The nanobody in this study covers a patch of strands and loops, edged by a helix, on a DUF3846 domain-containing protein from Christensenella. The patch mixes hydrophobic and aromatic side chains with acidic ones. All structures and effects on binding here are computed estimates, and none has been tested by experiment.

Target sequence: MGKINVLKIEPMKTPHMIEIEDSLESLQHEVGGYIEATYPFDDYVGIICNEEGKINGLPLNRAIYNEVGEMADIIAGDFLVVGLGDEDFISLNSEYAAKYSKLFQCPEQFIKIGGKISVIRNDAVAIPIPREMPMEENEPEL

Starting nanobody: EVQLVESGGGVVQPGGSLRLSCVASRIIFHVSVMAWYRQTPGNQRDWLATIKYDGRKNYADSVKGRFTVSRDNAKNTVYLQMNSLRPEDTALYYCRDENMGYWGQGTLVTVSS

The two are predicted to dock like this:
Amino acid sequence: MGKINVLKIEPMKTPHMIEIEDSLESLQHEVGGYIEATYPFDDYVGIICNEEGKINGLPLNRAIYNEVGEMADIIAGDFLVVGLGDEDFISLNSEYAAKYSKLFQCPEQFIKIGGKISVIRNDAVAIPIPREMPMEENEPEL
Amino acid sequence: EVQLVESGGGVVQPGGSLRLSCVASRIIFHVSVMAWYRQTPGNQRDWLATIKYDGRKNYADSVKGRFTVSRDNAKNTVYLQMNSLRPEDTALYYCRDENMGYWGQGTLVTVSS
């Protein structure tokens, strides 16, 4: 099977493009375990992350915000942004690579204070600075 | 366009068996989480079974031990083997892509004496 170019996002780092095979083994290697595929965006892209990342205590990486700016999810551990073909993953085109590199370019840190998750985001620096997150009631847990 | 096409429904006597199939197109099946639901008139759709891309399965208590979900990733197909069917299993059966939320059109199962 051919190789595809995808975006890799690691905790505390800026995104970078990598070349992988579209295979279960490659995907599991990149995220360090069983994968979960989610599709939170309207674009033809998907997120591949570690299915058990939060349970296994992987570092929280980035929050996913919906189109109105509300936090919909927090991803633990390394994750990939991949292009979607009809029945296969494909390379991100240059437009999506640029868009999602920009979207995730600022590392986020997640701090639990009084049972609440706070998010710290450094918009000006590639190296992350801690960021607070709102109330814990129905928010994702560490 | 995503299509989920169920088949294998029909009329069967109590205690009988049926095997339903769901063929998927235009989804990325090899990483998908697929599920079976059923619906009777005037009621919400009830979850029956889920199967992950690697074969891990979960069942609703009402069908555990009687129904078996399986998949063939080479054929983009998910199956529901239904044994020991009862009249209360009469329903429209749907498959669903849980990752993207797409539904099939359903296949009718009737269990009658």

Positions are numbered sequentially along each chain, not by an antibody scheme. At the start, the binder's CDR1 lies against the target's loop from L84 to F89 and its strand residues I35 and A37. CDR2 meets the target's L24, Y34, I35 and E51, while CDR3 reaches A37 and Y39. Every change is made in the binder and compared with the reference, meaning the best design so far.

The first design changes N to D at position 99 in CDR3. The asparagine hydrogen-bonds to the backbone of target A37 and rests against Y39. With aspartate in place, the binder is predicted to fall far short of the reference, and no reliable complex emerges. The two side chains have nearly the same shape, but aspartate cannot donate a hydrogen bond and brings negative charge to an acidic surface, the likelier problem. The starting design remains the reference.

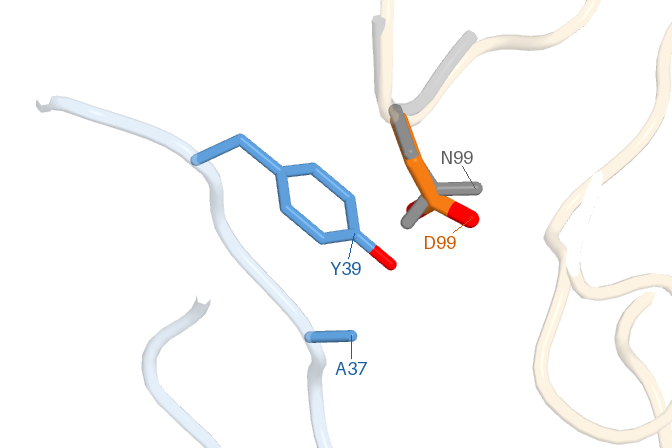
N to D at position 99 beside target A37 and Y39, with the old side chain in gray, the new one in orange and target residues in blue. Here and below, any dashes link polar atoms that lie close in one sampled model; the description keeps to bonds found in a majority of the models.

The next design combines I to N at position 27 in CDR1 with R to H at position 56 in CDR2. I27 only grazes target D86 and E87, whereas R56 lies against Y34 and forms a salt bridge with E51. Upon these changes, the modeled complex forms far less readily, with no dependable binding position. Histidine is shorter than arginine and mostly uncharged, so loss of the salt bridge is a plausible cause, although the change at 27 may also contribute. Neither is kept.

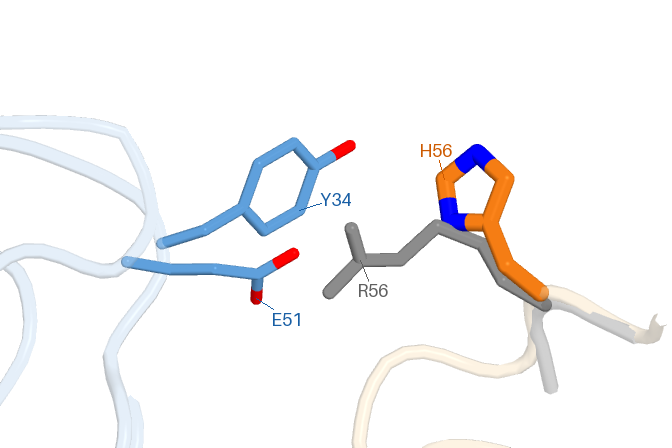
R to H at position 56, overlaid on the earlier design's pose, with target Y34 and E51.

Another design changes N to Y at position 99, again replacing the residue that contacts the target's A37 backbone and Y39. In the model, this appears to be about neutral for binding. The tyrosine packs against target E36, A37 and Y39 without the hydrogen bond. Broader packing may make up for that bond, which suggests that aspartate's trouble here is mainly its charge. The reference keeps N99.

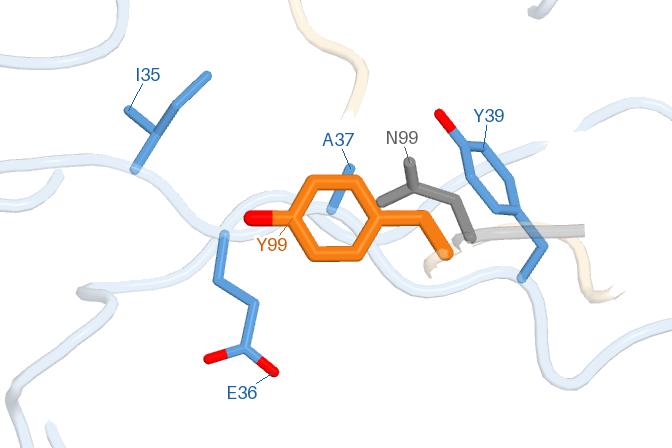
N to Y at position 99, with target I35, E36, A37 and Y39.

What is modeled next is I to P at position 28 in CDR1, where isoleucine nestles against target L84, E87, D88 and F89. The change appears to impair binding severely, and the prediction settles on no convincing complex. Proline offers less hydrophobic reach and constrains the backbone, either of which could spoil the fit against this target loop. I28 stays.

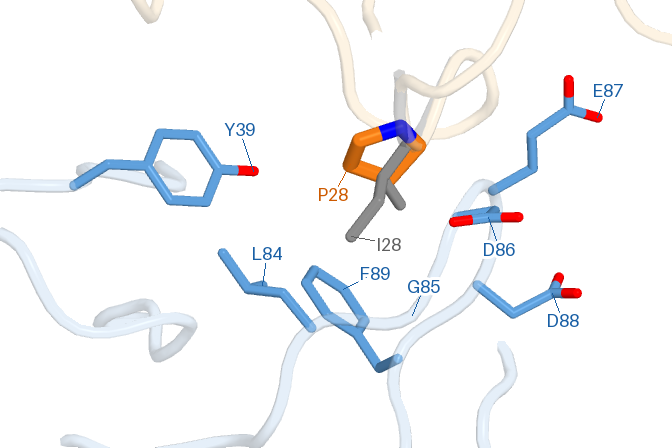
I to P at position 28, overlaid on the earlier design's pose, with target Y39 and the loop from L84 to F89.

The following design changes D to Y at position 54 in CDR2, where aspartate only brushes target Y34. The predicted effect on binding is favorable. The new tyrosine packs against target Y34 and E51 and hydrogen-bonds to E51. Its neighbors adjust: binder Y53 gains a hydrogen bond to Q28 and contact with Y34, while R56 leaves Y34 and moves its salt bridge from E51 to E52. Binder I28 also loses contact with L84. The gain probably comes from adding aromatic packing while removing a negative charge near a target glutamate. This design becomes the reference.

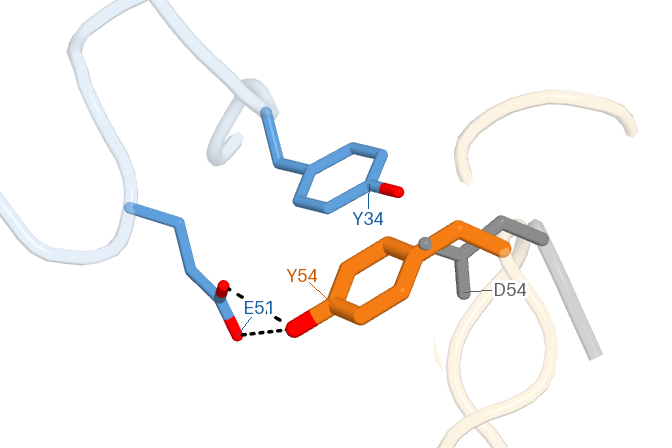
D to Y at position 54, with target Y34 and E51.

Next comes H to N at position 30 in CDR1. The histidine hydrogen-bonds to target D22 in the starting model, but in the current reference it only skims L24, E87 and D88. With asparagine in place, the binder is predicted to roughly match the reference. The new side chain makes just a glancing contact with L24, so this position seems to contribute little with either residue. H30 is retained.

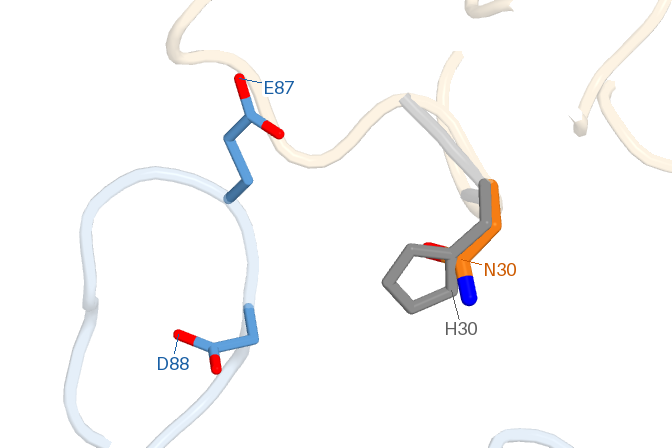
H to N at position 30, with target E87 and D88.

The next design changes K to Y at position 52 in CDR2, where lysine forms a salt bridge with target E51. Upon this change, the complex is predicted to form much less readily, and the binder cannot be placed with confidence. Tyrosine cannot supply the positive charge that complements E51, which is the likely cost. K52 stays.

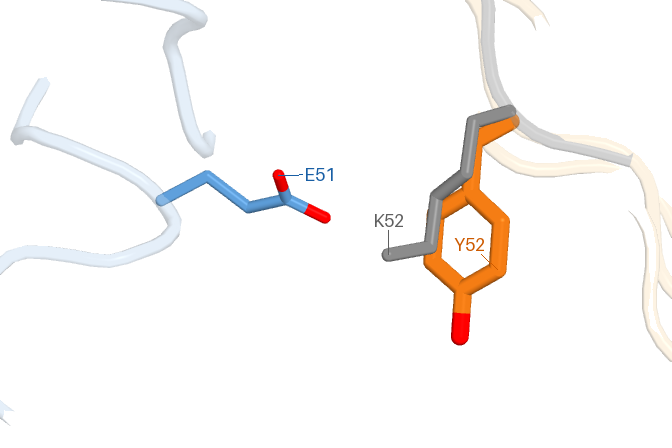
K to Y at position 52, overlaid on the earlier design's pose, with target E51.

Another design changes I to G at position 28, whose isoleucine now packs against target E87, D88 and F89. According to the model, this appears to compromise binding badly, leaving no trustworthy pose. Glycine removes the side chain and loosens the backbone, whereas proline stiffens it. That both fare poorly suggests that the target loop needs isoleucine's hydrophobic bulk. The reference is unchanged.

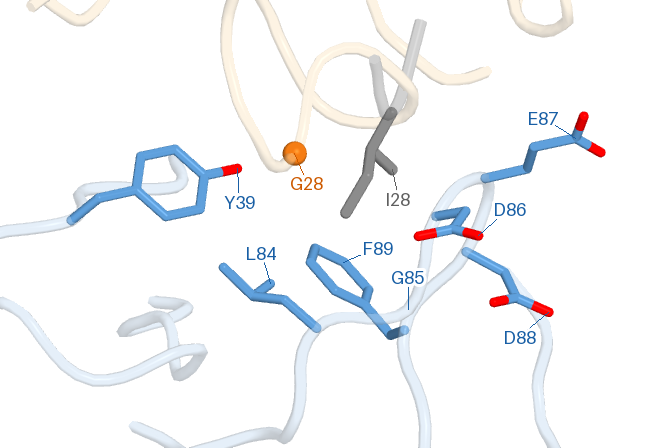
I to G at position 28, with target Y39 and the loop from L84 to F89.

The pair modeled next is G to D at position 55 in CDR2 and M to R at position 100 in CDR3. G55 has no lasting contact with the target, and M100 lies against Y39. Together the changes appear to enhance predicted binding. D55 also stays clear of the target, while R100 keeps the contact with Y39. In CDR2, Y54 trades its contacts with target E51 for packing on L24, and R56 returns from E52 to Y34 and E51. Arginine can lay its long chain along an aromatic ring while offering positive charge to an acidic target, which may help, but this design cannot apportion the credit. Both changes enter the reference.

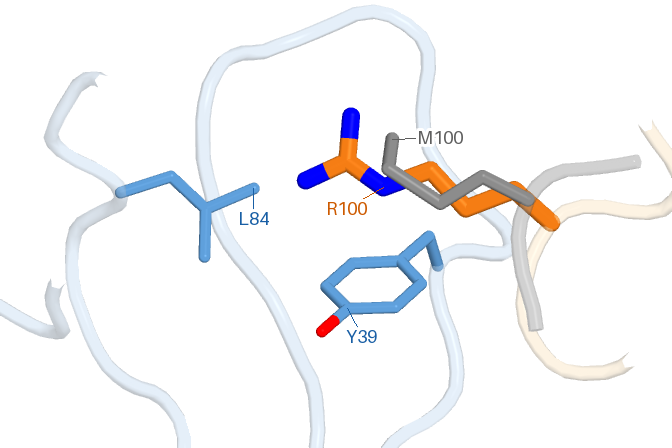
M to R at position 100, with target Y39 and L84.

The following design changes G to K at position 101 in CDR3, where glycine makes no steady contact with the target. The computed effect on binding is favorable. Lysine makes no steady contact either, so the contacts do not explain the result. Longer-range attraction to the acidic target or an effect on the shape of CDR3 is possible. K101 is carried forward.

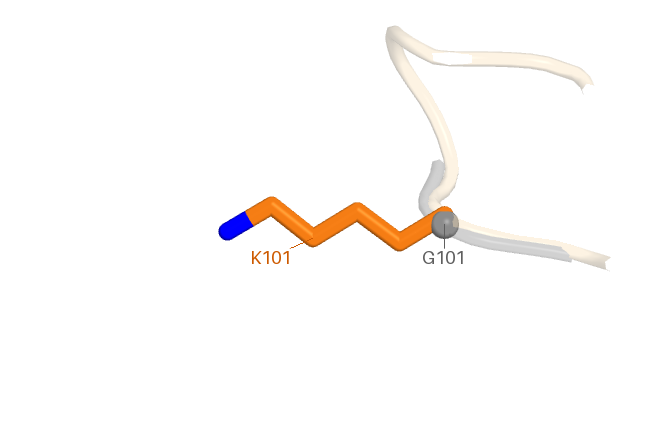
G to K at position 101, with no target residue close enough to be drawn.

The next design pairs Y to L at position 53 in CDR2 with R to Y at position 100. Y53 packs against target L24, Y34 and I35 and hydrogen-bonds to Q28 and the I35 backbone, while R100 rests on Y39. With both changes in place, the binder is predicted to perform far below the reference. Its pose shifts, leaving L53 against target A37 and F89, with Y100 still on Y39. Leucine has neither the ring nor the hydroxyl that probably anchors CDR2, though the lost arginine may matter too. Both changes are dropped.

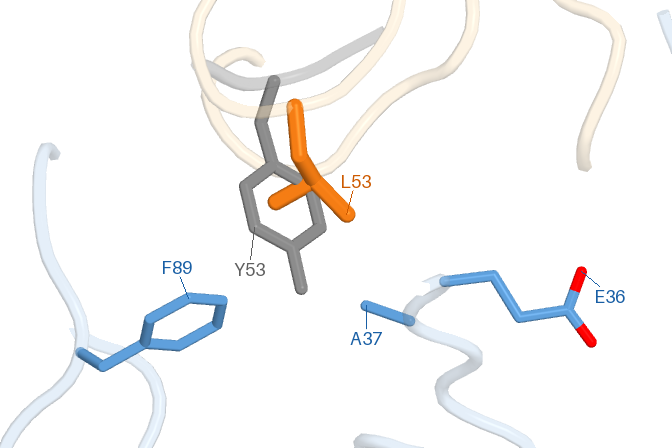
Y to L at position 53, with the old binder overlaid on the new pose and target E36, A37 and F89.

Another design changes only R to I at position 100, the residue lying against target Y39. Upon this change, the modeled complex forms far less readily. Isoleucine still touches Y39. Elsewhere, binder Y54 leaves L24 and hydrogen-bonds to E51, R56 leaves Y34, K52 packs against E51, and the R26 backbone gains a hydrogen bond to E87. Contact with Y39 is evidently not enough. Arginine's charge may matter, as may the long, flexible chain it shares with the earlier methionine. R100 stays.

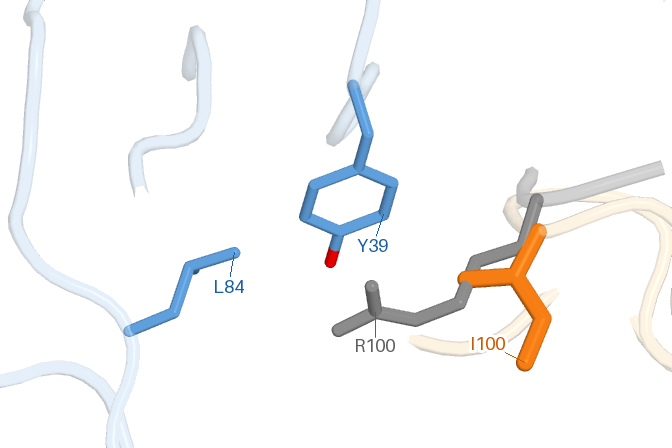
R to I at position 100, with target Y39 and L84.

Next, K to Y at position 52 is combined with R to Y at position 100, replacing the lysine paired with target E51 and the arginine on Y39. In the prediction, this appears to weaken binding greatly. The tyrosines pack against E51 and Y39 respectively, but the lysine's salt bridge is gone. Binder Y54 again exchanges L24 for a hydrogen bond to E51, and R56 loses Y34. Losing positive charge at both sites is a likely cause, although the change at 52 is already damaging alone, so the share of Y100 is unknown. Neither is kept.

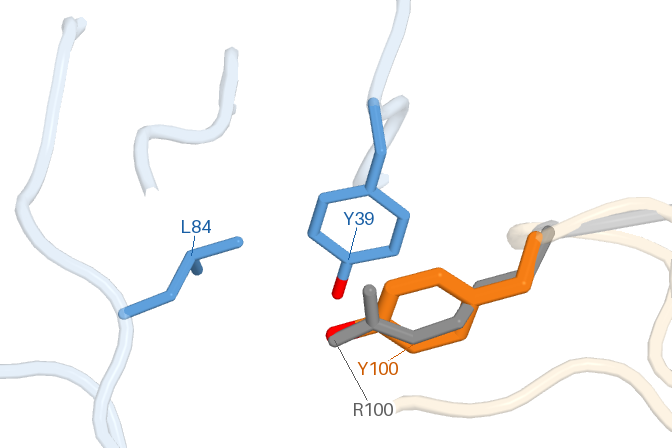
R to Y at position 100, with target Y39 and L84.

What is modeled next is R to Q at position 26 in CDR1 with Y to W at position 53. In the reference, R26 forms a salt bridge with target D86, and Y53 sits among L24, Y34 and I35, bonded to Q28 and the I35 backbone. The pair appears to impair binding severely, and no reliable pose is found. Glutamine lacks the charge for D86, while tryptophan is bulkier than tyrosine and lacks its hydroxyl. Either could be responsible, and the reference stands.

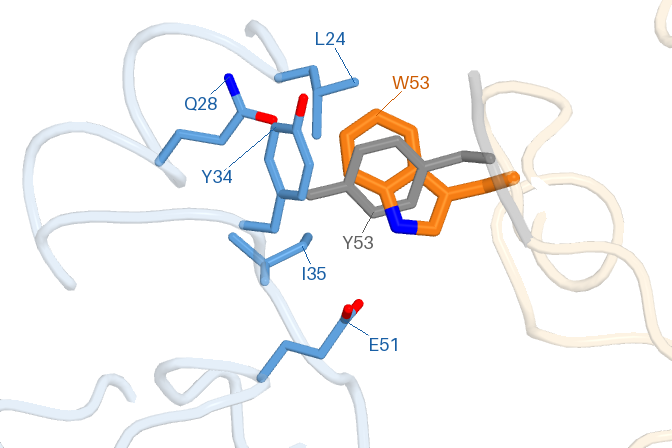
Y to W at position 53, overlaid on the earlier design's pose, with target L24, Q28, Y34, I35 and E51.

The following design changes R to Y at position 26 and Y to S at position 53, again replacing the partner of target D86 and the tyrosine bonded to Q28 and I35. The predicted effect is strongly unfavorable, with no well-defined complex. Y26 cannot form a salt bridge, and serine is probably too short to put its hydroxyl where tyrosine does. Every replacement of Y53 fares poorly, but each comes with a second change, so its importance remains an inference. Both changes are discarded.

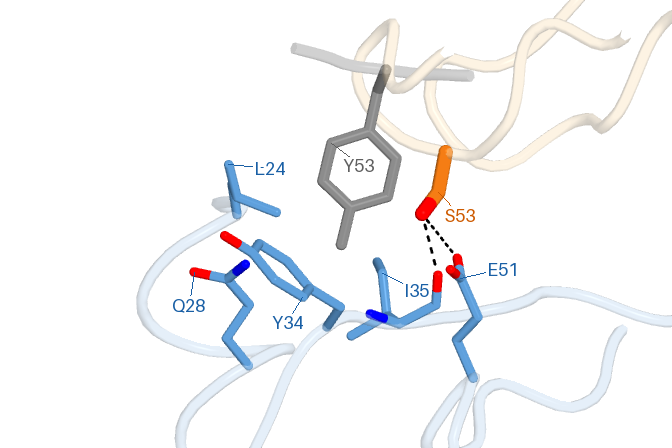
Y to S at position 53, with target L24, Q28, Y34, I35 and E51.

The next design changes Y to W at position 54, where tyrosine packs against target L24 and Y34. With tryptophan in place, the binder is predicted to underperform the reference. The larger ring touches Y34 and E51 but no longer L24. Binder R56 leaves Y34 and E51 for a salt bridge with E52, K52 packs against E51, and framework N76 loses a hydrogen bond to E87. The extra bulk may unsettle the fit of CDR2. Y54 stays.

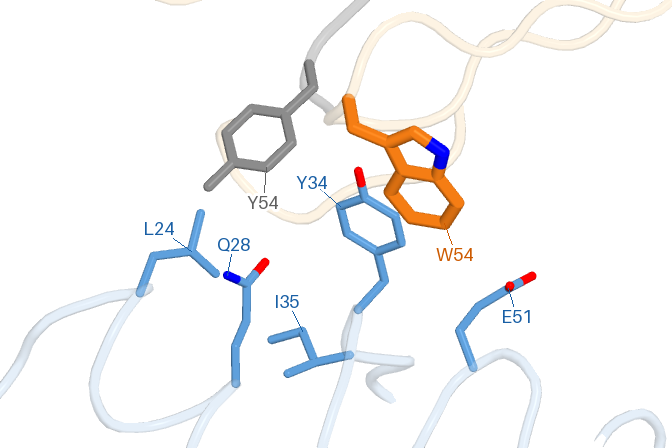
Y to W at position 54, with target L24, Q28, Y34, I35 and E51.

The best design overall carries D to Y at position 54, G to D at position 55, M to R at position 100 and G to K at position 101. It is predicted to bind far better than the starting nanobody, and its interface is modeled with confidence.

Final nanobody: EVQLVESGGGVVQPGGSLRLSCVASRIIFHVSVMAWYRQTPGNQRDWLATIKYYDRKNYADSVKGRFTVSRDNAKNTVYLQMNSLRPEDTALYYCRDENRKYWGQGTLVTVSS

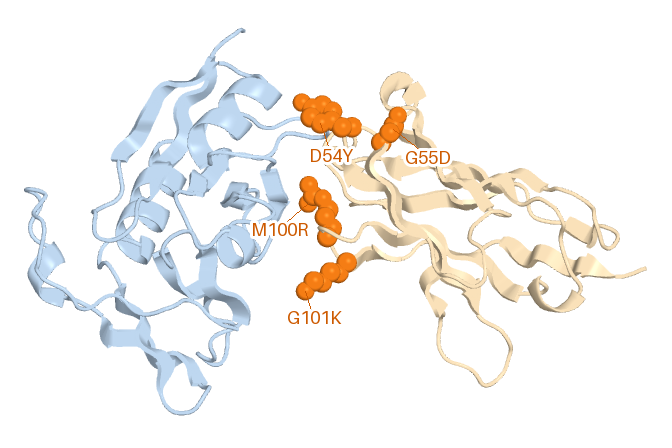
The whole final complex, with the target in pale blue, the binder in pale orange and side chains that differ from the start as orange spheres.

For this target, the predictions favor hydrophobic and aromatic packing surrounded by positive charge. In CDR2, they favor tyrosines at 53 and 54 against target L24 and Y34, with Y53 also bonding to Q28 and the I35 backbone, and K52 and R56 paired with target E51. In the favored CDR1, hydrophobic I28 and V31 meet target F89 and R26 pairs with D86, while framework N76 bonds to E87. In CDR3, the predictions accept neutral asparagine or tyrosine at 99, and favor arginine at 100 against target Y39 and lysine at 101. They disfavor aspartate at 54 or 99, proline or glycine at 28, tyrosine at 52, tryptophan at 54 and isoleucine at 100. Less certainly, because the changes come in pairs, they also argue against replacing R26, Y53 or R56.